The starting design is a small helical binder that lays its second and third helices against a largely helical surface of its target, a bacterial transcriptional regulator of the BadM/Rrf2 family. All structures and outcomes described here come from computation, not from experiment.

Target sequence: MRITTRGRYALRATLALARLSMDGSPVSISRLSEKEQISSVFLEQIFFKLRKAGIVESIRGPGGGFKISQPLDQITIKNVLDAAGEGLVLSPCGNIKKSCSHLNDCISYAIWAEATELVNNFFSSMTLGSIIKKYSAQFDNNIASCKD

Starting binder sequence: SKEERERRRFYRELDRELAKMERAGFEPDLVEFFRDIGRLFRNGYVPRKQFKEFKRLFKKLKRAFREYLKRKAQ

The predicted pose of the binder on its target:
Amino acid sequence: MRITTRGRYALRATLALARLSMDGSPVSISRLSEKEQISSVFLEQIFFKLRKAGIVESIRGPGGGFKISQPLDQITIKNVLDAAGEGLVLSPCGNIKKSCSHLNDCISYAIWAEATELVNNFFSSMTLGSIIKKYSAQFDNNIASCKD
Amino acid sequence: SKEERERRRFYRELDRELAKMERAGFEPDLVEFFRDIGRLFRNGYVPRKQFKEFKRLFKKLKRAFREYLKRKAQ
Repeated sequence: MRITTRGRYALRATLALARLSMDGSPVSISRLSEKEQISSVFLEQIFFKLRKAGIVESIRGPGGGFKISQPLDQITIKNVLDAAGEGLVLSPCGNIKKSCSHLNDCISYAIWAEATELVNNFFSSMTLGSIIKKYSAQFDNNIASCKD
Repeated sequence: SKEERERRRFYRELDRELAKMERAGFEPDLVEFFRDIGRLFRNGYVPRKQFKEFKRLFKKLKRAFREYLKRKAQ
């Protein structure tokens, strides 16, 4: 399994957008580029795909930029990786599982299939909202109350 | 906690066994897949059900590795 550079950047950029736009204000590509250390050209490519998938929307004009277009609890990590295009590569033969020449190794194929299902279920069970809430709770606990 | 110790012990075993499989040339892409799942699950919050599923799956991989070693020794 490989989370590609495109997949990693899509996840980081979308999470940064969600955090920086908590007050509802759009966030510029240049601000995201500076915050996440991702080139503006690459972020434009990523956000074009995320907009096409309905995950983000663009706001034109002064003070414009991008914002999340759906409730954070409705956007799965799987959604972001799929929208990025080839954000997650699970097989050496790409996403063509049945046509892989390694299928004659039945034990290895069965383990591949189960591992694939485990990973897909994991990413489909996680949302942007759940990740942001978890980090906020952990941060508050580490500062205000019990630790270990 | 008891669960945190269980998970730390499992991931140490995971790393050790995957390194053995890699050095033996056993299924390099599948070994790397398990290594990536291990990184993903170790660094994120993973419900106990999914952690147990990963443990069962790793047990299947170890069994396949033992069979590989038997065939290679012949």

From its second helix, the binder's L30, F33, F34, I37, L40 and F41 cover a mostly nonpolar strip running from target I111 and W112 to F122 and F123. From the third, Q50 rests on target F122, F54 on L118, and L57 and L61 on I111, while K60 forms a salt bridge with target E114. This design is the first incumbent, the best so far, on which variants are built and against which they are judged.

In simulations of the complex, the variant with F to M at position 41 and L to I at position 61 is predicted to bind far less favorably than the incumbent. F41 lay against target L118 and F122, whereas methionine only grazes F122 and K134. I61 scarcely reaches target I111, and the binder shifts. Support weakens at both ends of the strip, so neither mutation can be blamed alone.

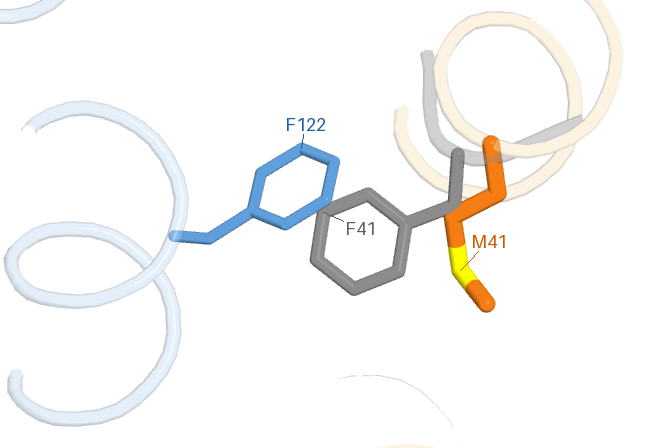
F to M at position 41 near target F122, with the old binder laid onto the new pose; old side chains are gray, new ones orange and target residues blue. Dashes in these pictures mark polar contacts in a single prediction; some don't hold up in repeat predictions, and the text doesn't count them.

Incorporating I to V at position 37 and A to V at position 64 is predicted to reduce affinity. The shorter V37 loses its hold on target A115 and V119. V64, in the third helix, now presses on target I111, but the binder moves and other contacts lapse, including that of L30 with target S108.

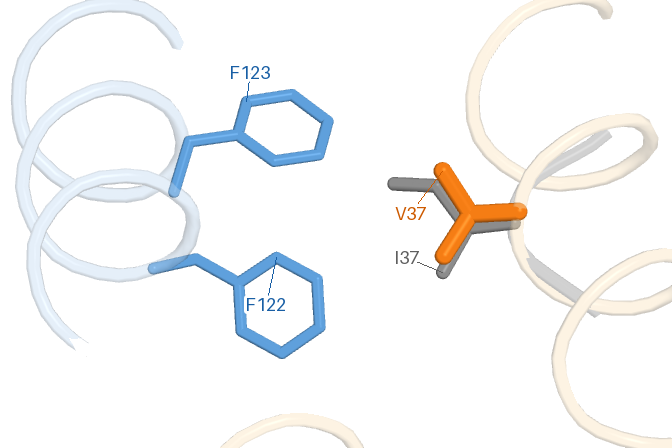
I to V at position 37 with target F122 and F123, the old binder laid onto the new pose.

With F to L at position 41 and E to D at position 53, the computed strength of binding persists. L41 gives up target L118 but stays on F122, and D53 is as marginal to target L118 as the glutamate was. Leucine seems an adequate substitute for the ring, though the incumbent stays.

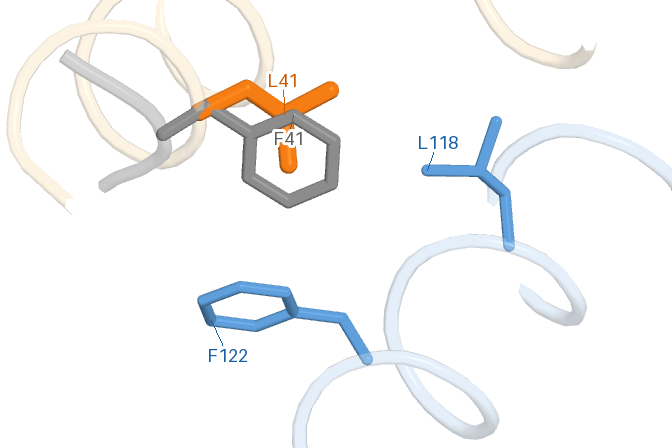
F to L at position 41, with target L118 and F122.

The variant with L to V at position 61 and A to F at position 64 is computed to bind less favorably. V61 nearly leaves target I111, while the new ring covers I107 and I111. The binder settles differently, gaining a salt bridge from D29 to target R2 but pulling F34 off target I111. New contacts evidently need not repay those they displace.

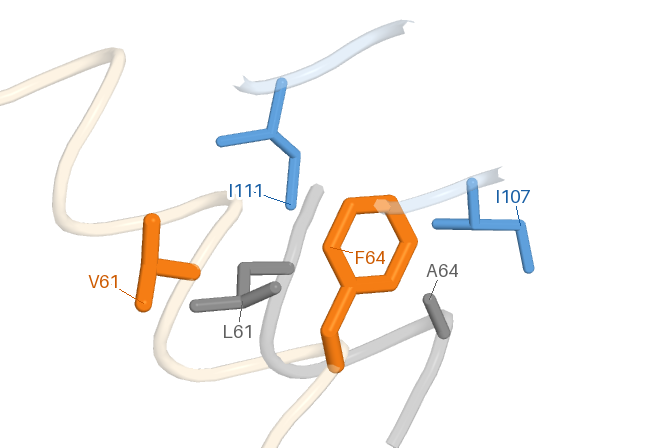
A to F at position 64 and L to V at position 61, with target I107 and I111.

Introducing I to A at position 37 and L to M at position 40 is expected to reduce affinity sharply. Alanine barely reaches target V119 and abandons A115, probably leaving a hollow in the middle of the interface. M40 keeps target F123 but exchanges F122 for I3.

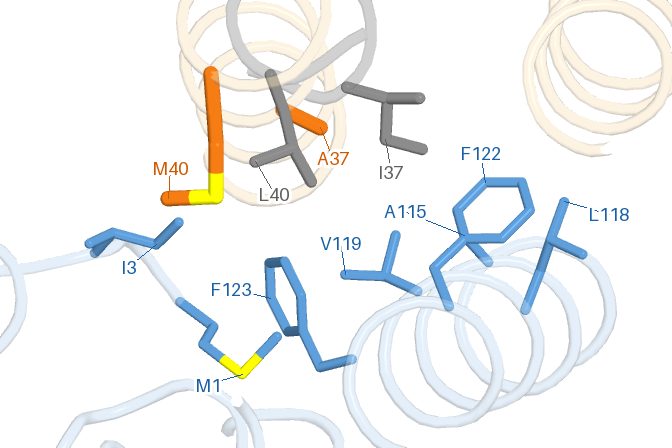
L to M at position 40 and I to A at position 37, with target I3, A115, V119, F122 and F123.

For D to V at position 29 with L to I at position 40, the predicted strength of binding shrinks. V29 packs against target W112, which the aspartate only brushed, and I40 adds target I3 to F122 and F123. Binder L30 loses target S108, but otherwise the contacts do little to explain the decline.

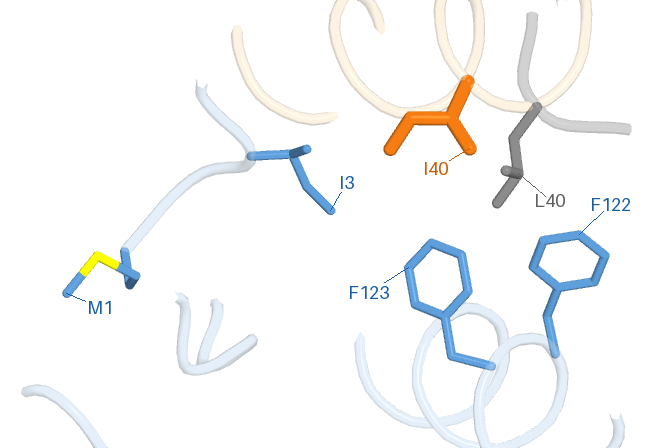
L to I at position 40, with target I3, F122 and F123.

Modelled with L to Y at position 30 and Q to V at position 50, the binder fares far worse than the incumbent. No reliable pose emerges, so the new contacts are unknown. L30 had nestled among target S108, I111 and W112, where tyrosine may be too bulky, but the loss of Q50 from target F122 could also matter.

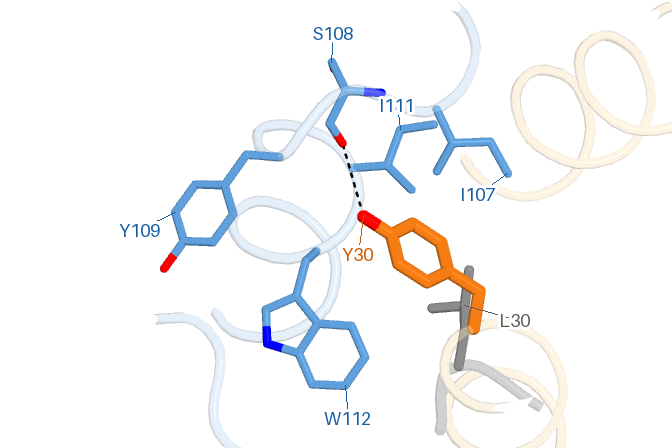
L to Y at position 30, with target S108, I111 and W112.

Incorporating F to N at position 33 and I to M at position 37 should leave predicted affinity about the same. F33 spread across target M1, L90, W112, A115, T116 and V119. Asparagine retains only M1 and W112, adding a hydrogen bond to the M1 backbone, while M37 extends its position's reach to target L118. Either these gains compensate or the ring matters less than its footprint suggests.

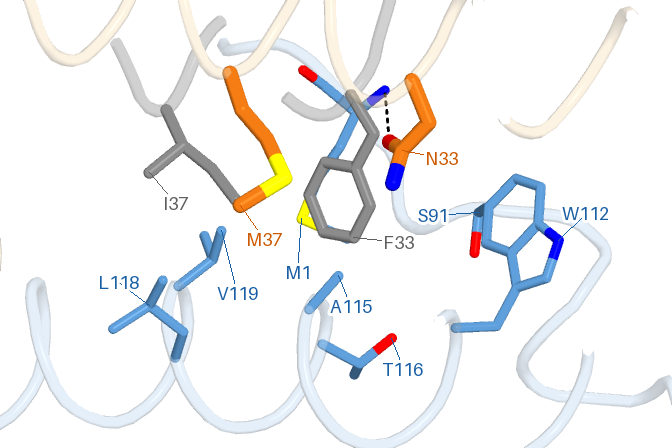
F to N at position 33 and I to M at position 37, with target M1, W112, A115, L118 and V119.

With F to K at position 33 and L to Q at position 40, the modelled strength of binding falls. K33 lies along target W112 and A115 and hydrogen-bonds to T116, while Q40 holds target F123 but loses F122. Burying a charge and an amide on this greasy surface plausibly costs more than the hydrogen bond returns.

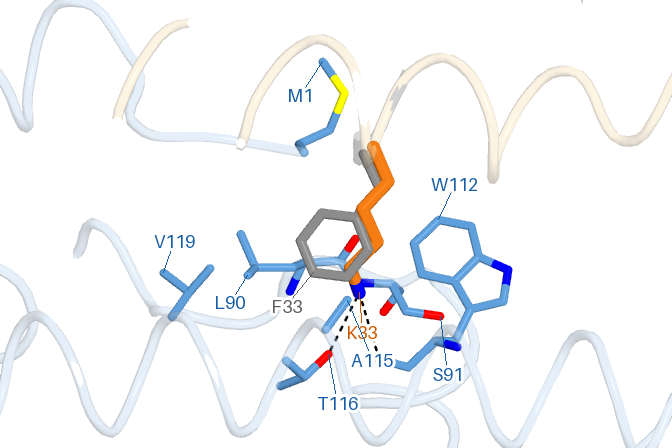
F to K at position 33, with target M1, W112, A115 and T116.

The variant with F to I at position 34 and I to P at position 37 is predicted to bind less favorably than the incumbent. I34 no longer meets target I111, and P37 keeps target V119 but not A115. Proline also lacks the backbone NH that a helix needs, so it may strain the second helix.

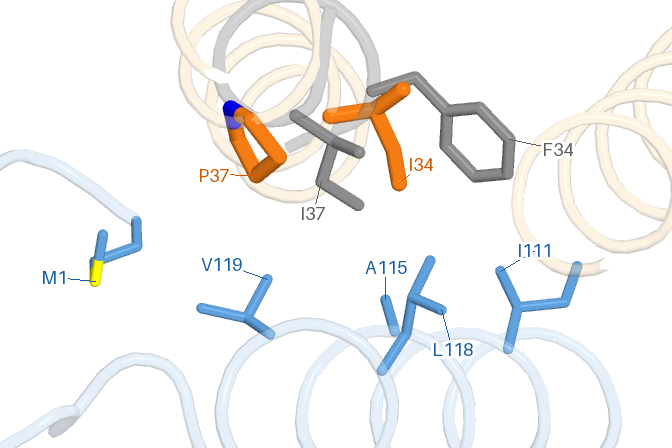
I to P at position 37 and F to I at position 34, with target I111, A115 and V119.

Combining I to L at position 37 with L to M at position 40 is not expected to alter affinity appreciably. L37 rests on target V119, and M40 touches target M1 as well as F122 and F123. The same methionine accompanied A37 in a much poorer variant, which points to the alanine as the main liability there.

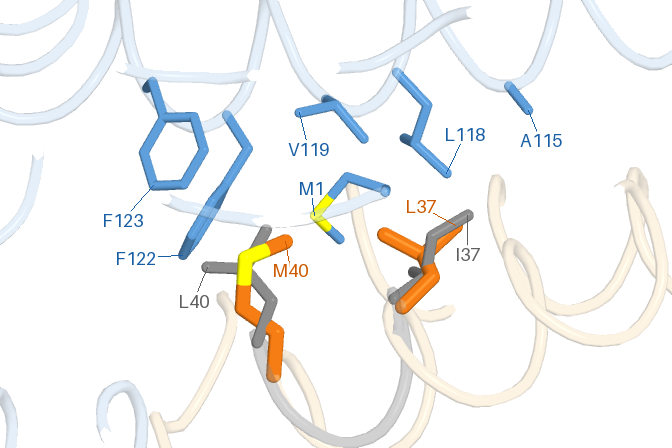
L to M at position 40 and I to L at position 37, with target M1, V119, F122 and F123.

For Y to G at position 45 with L to F at position 61, the computed strength of binding shrinks greatly. The complex has no dependable pose. Glycine removes the ring that lay on target K134 and may loosen the binder's loop, while phenylalanine may crowd target I111, but both explanations are conjecture.

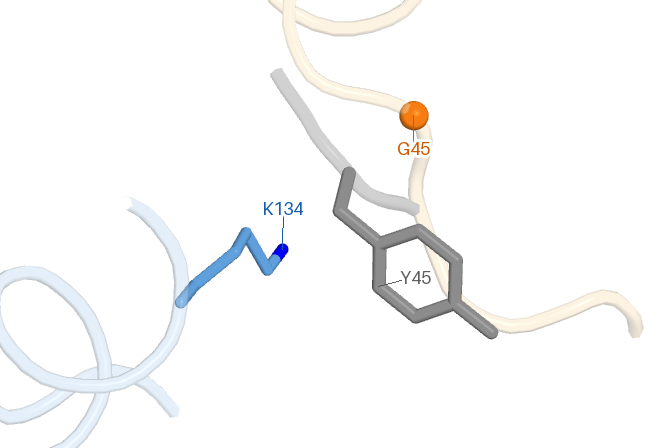
Y to G at position 45 near target K134, with the variant laid onto the earlier design's pose.

The variant with F to W at position 34 and A to Q at position 64 is expected to bind far less favorably. W34 loses target I111 and only skims A115. Q64 packs on target I107 and I111 and hydrogen-bonds to S108, but the binder shifts, E27 loses its own hydrogen bond to that serine, and L30 leaves target S108 and I111. This corner seems to have little room for added bulk.

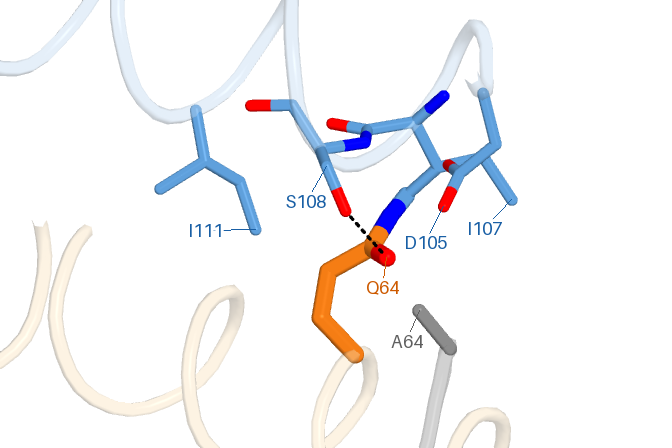
A to Q at position 64, with target I107, S108 and I111.

Incorporating D to E at position 29 and Q to F at position 50 is predicted to boost affinity. Where glutamine touched only target F122, the ring spans L118, N121, F122 and S125. Binder E53 and L57 also close onto target L118, and R71 hydrogen-bonds to target N104. Since E29 remains peripheral, near target S91 and P92, the broader packing of F50 is the likelier cause. Both mutations pass into the new incumbent.

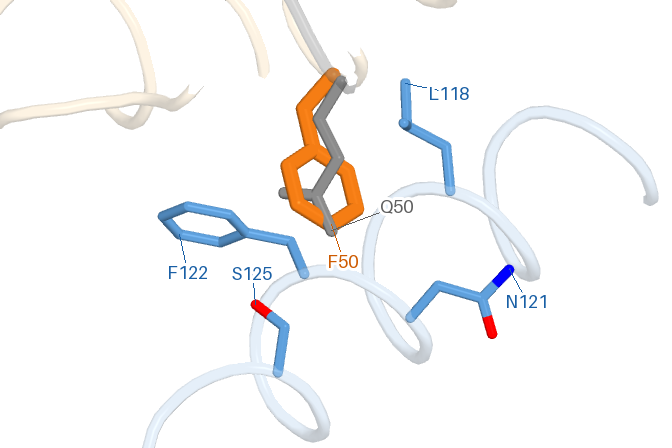
Q to F at position 50, with target L118, N121, F122 and S125.

With E to W at position 29 and L to M at position 30, the predicted strength of binding holds steady. W29 reaches target P92 and H102, and the flexible M30 keeps leucine's place among target S108, I111 and W112. The hydrogen bond from binder R71 disappears, among other contacts, perhaps offsetting the added packing. Neither mutation is kept.

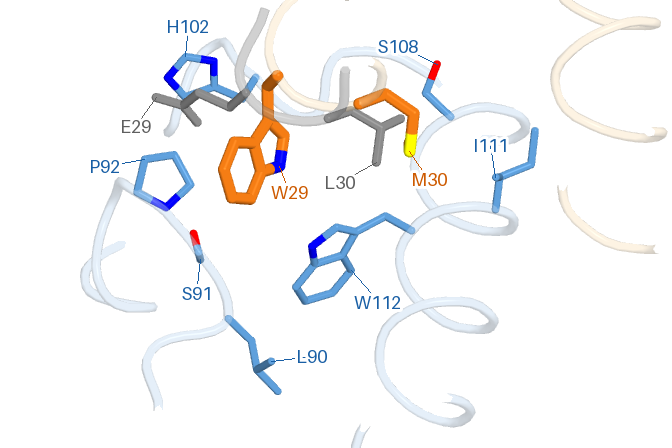
L to M at position 30 and E to W at position 29, with target P92, H102, S108, I111 and W112.

In simulations, the variant with E to D at position 29 and F to M at position 33 is predicted to bind more favorably than the incumbent. The restored aspartate merely brushes target N95. M33 covers less than the ring did, keeping target M1 and A115, but binder E32 and D36 gain salt bridges to target K147, and I37 gains target A115. A slimmer side chain may let the second helix seat better, although the two mutations are not separated. This variant becomes the incumbent.

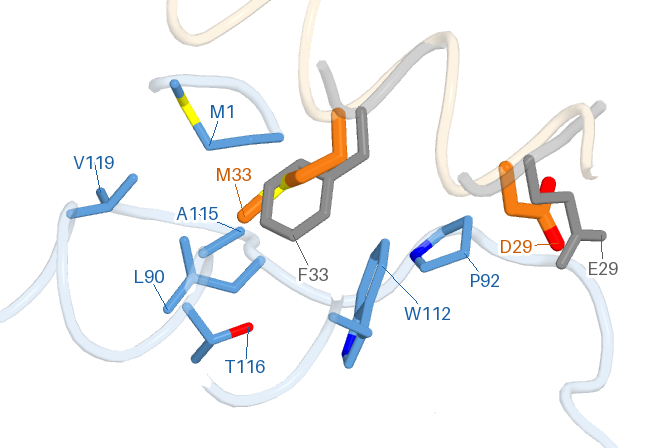
F to M at position 33 and E to D at position 29, with target M1, W112 and A115.

Introducing I to V at position 37 and F to Y at position 50 is expected to leave affinity essentially unchanged. Y50 covers the same target patch as phenylalanine. V37 makes only glancing contact with target M1 and V119, while M33 picks up target T116. Valine is thus tolerable here, hinting that V64 contributed to the earlier decline. The incumbent stands.

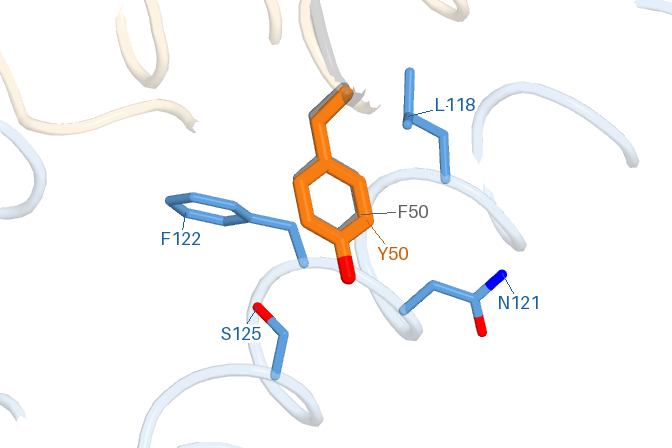
F to Y at position 50, with target L118, N121, F122 and S125.

The best design overall differs from the start only by F to M at position 33 and Q to F at position 50. It is predicted to bind far more favorably, with a confidently modelled interface.

Final binder sequence: SKEERERRRFYRELDRELAKMERAGFEPDLVEMFRDIGRLFRNGYVPRKFFKEFKRLFKKLKRAFREYLKRKAQ

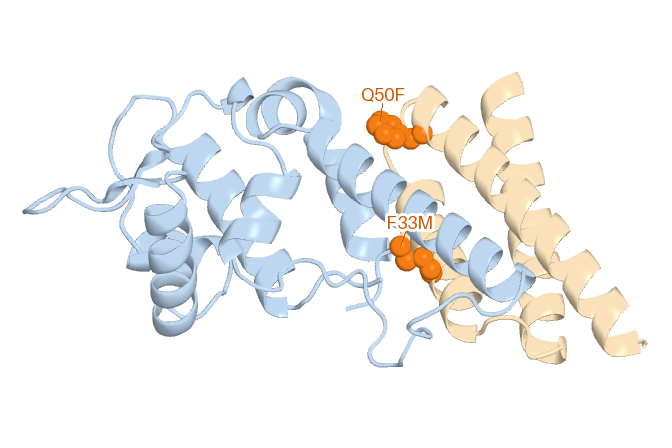
The final complex, with the target pale blue, the binder pale orange and the side chains that differ from the start as orange spheres.

Against this target, the predictions favor continuous nonpolar cover from I111 to F123. On the binder, that means leucine or methionine at positions 30 and 40, phenylalanine at 34, a medium-sized nonpolar residue at 37, and phenylalanine or leucine at 41. An aromatic ring at 50 suits target L118 through S125, and methionine at 33 suits target M1 and A115. At the rim, the best model pairs binder E32 and D36 with target K147, and K60 with target E114.

The predictions argue against alanine or proline at 37, lysine at 33 together with glutamine at 40, and stripping the ring from Y45. Every variant that replaces F34 or L61, or enlarges A64, also fares worse. Because all these mutations come in pairs, the individual verdicts are inferences, but together they suggest leaving the fit around target I111 undisturbed.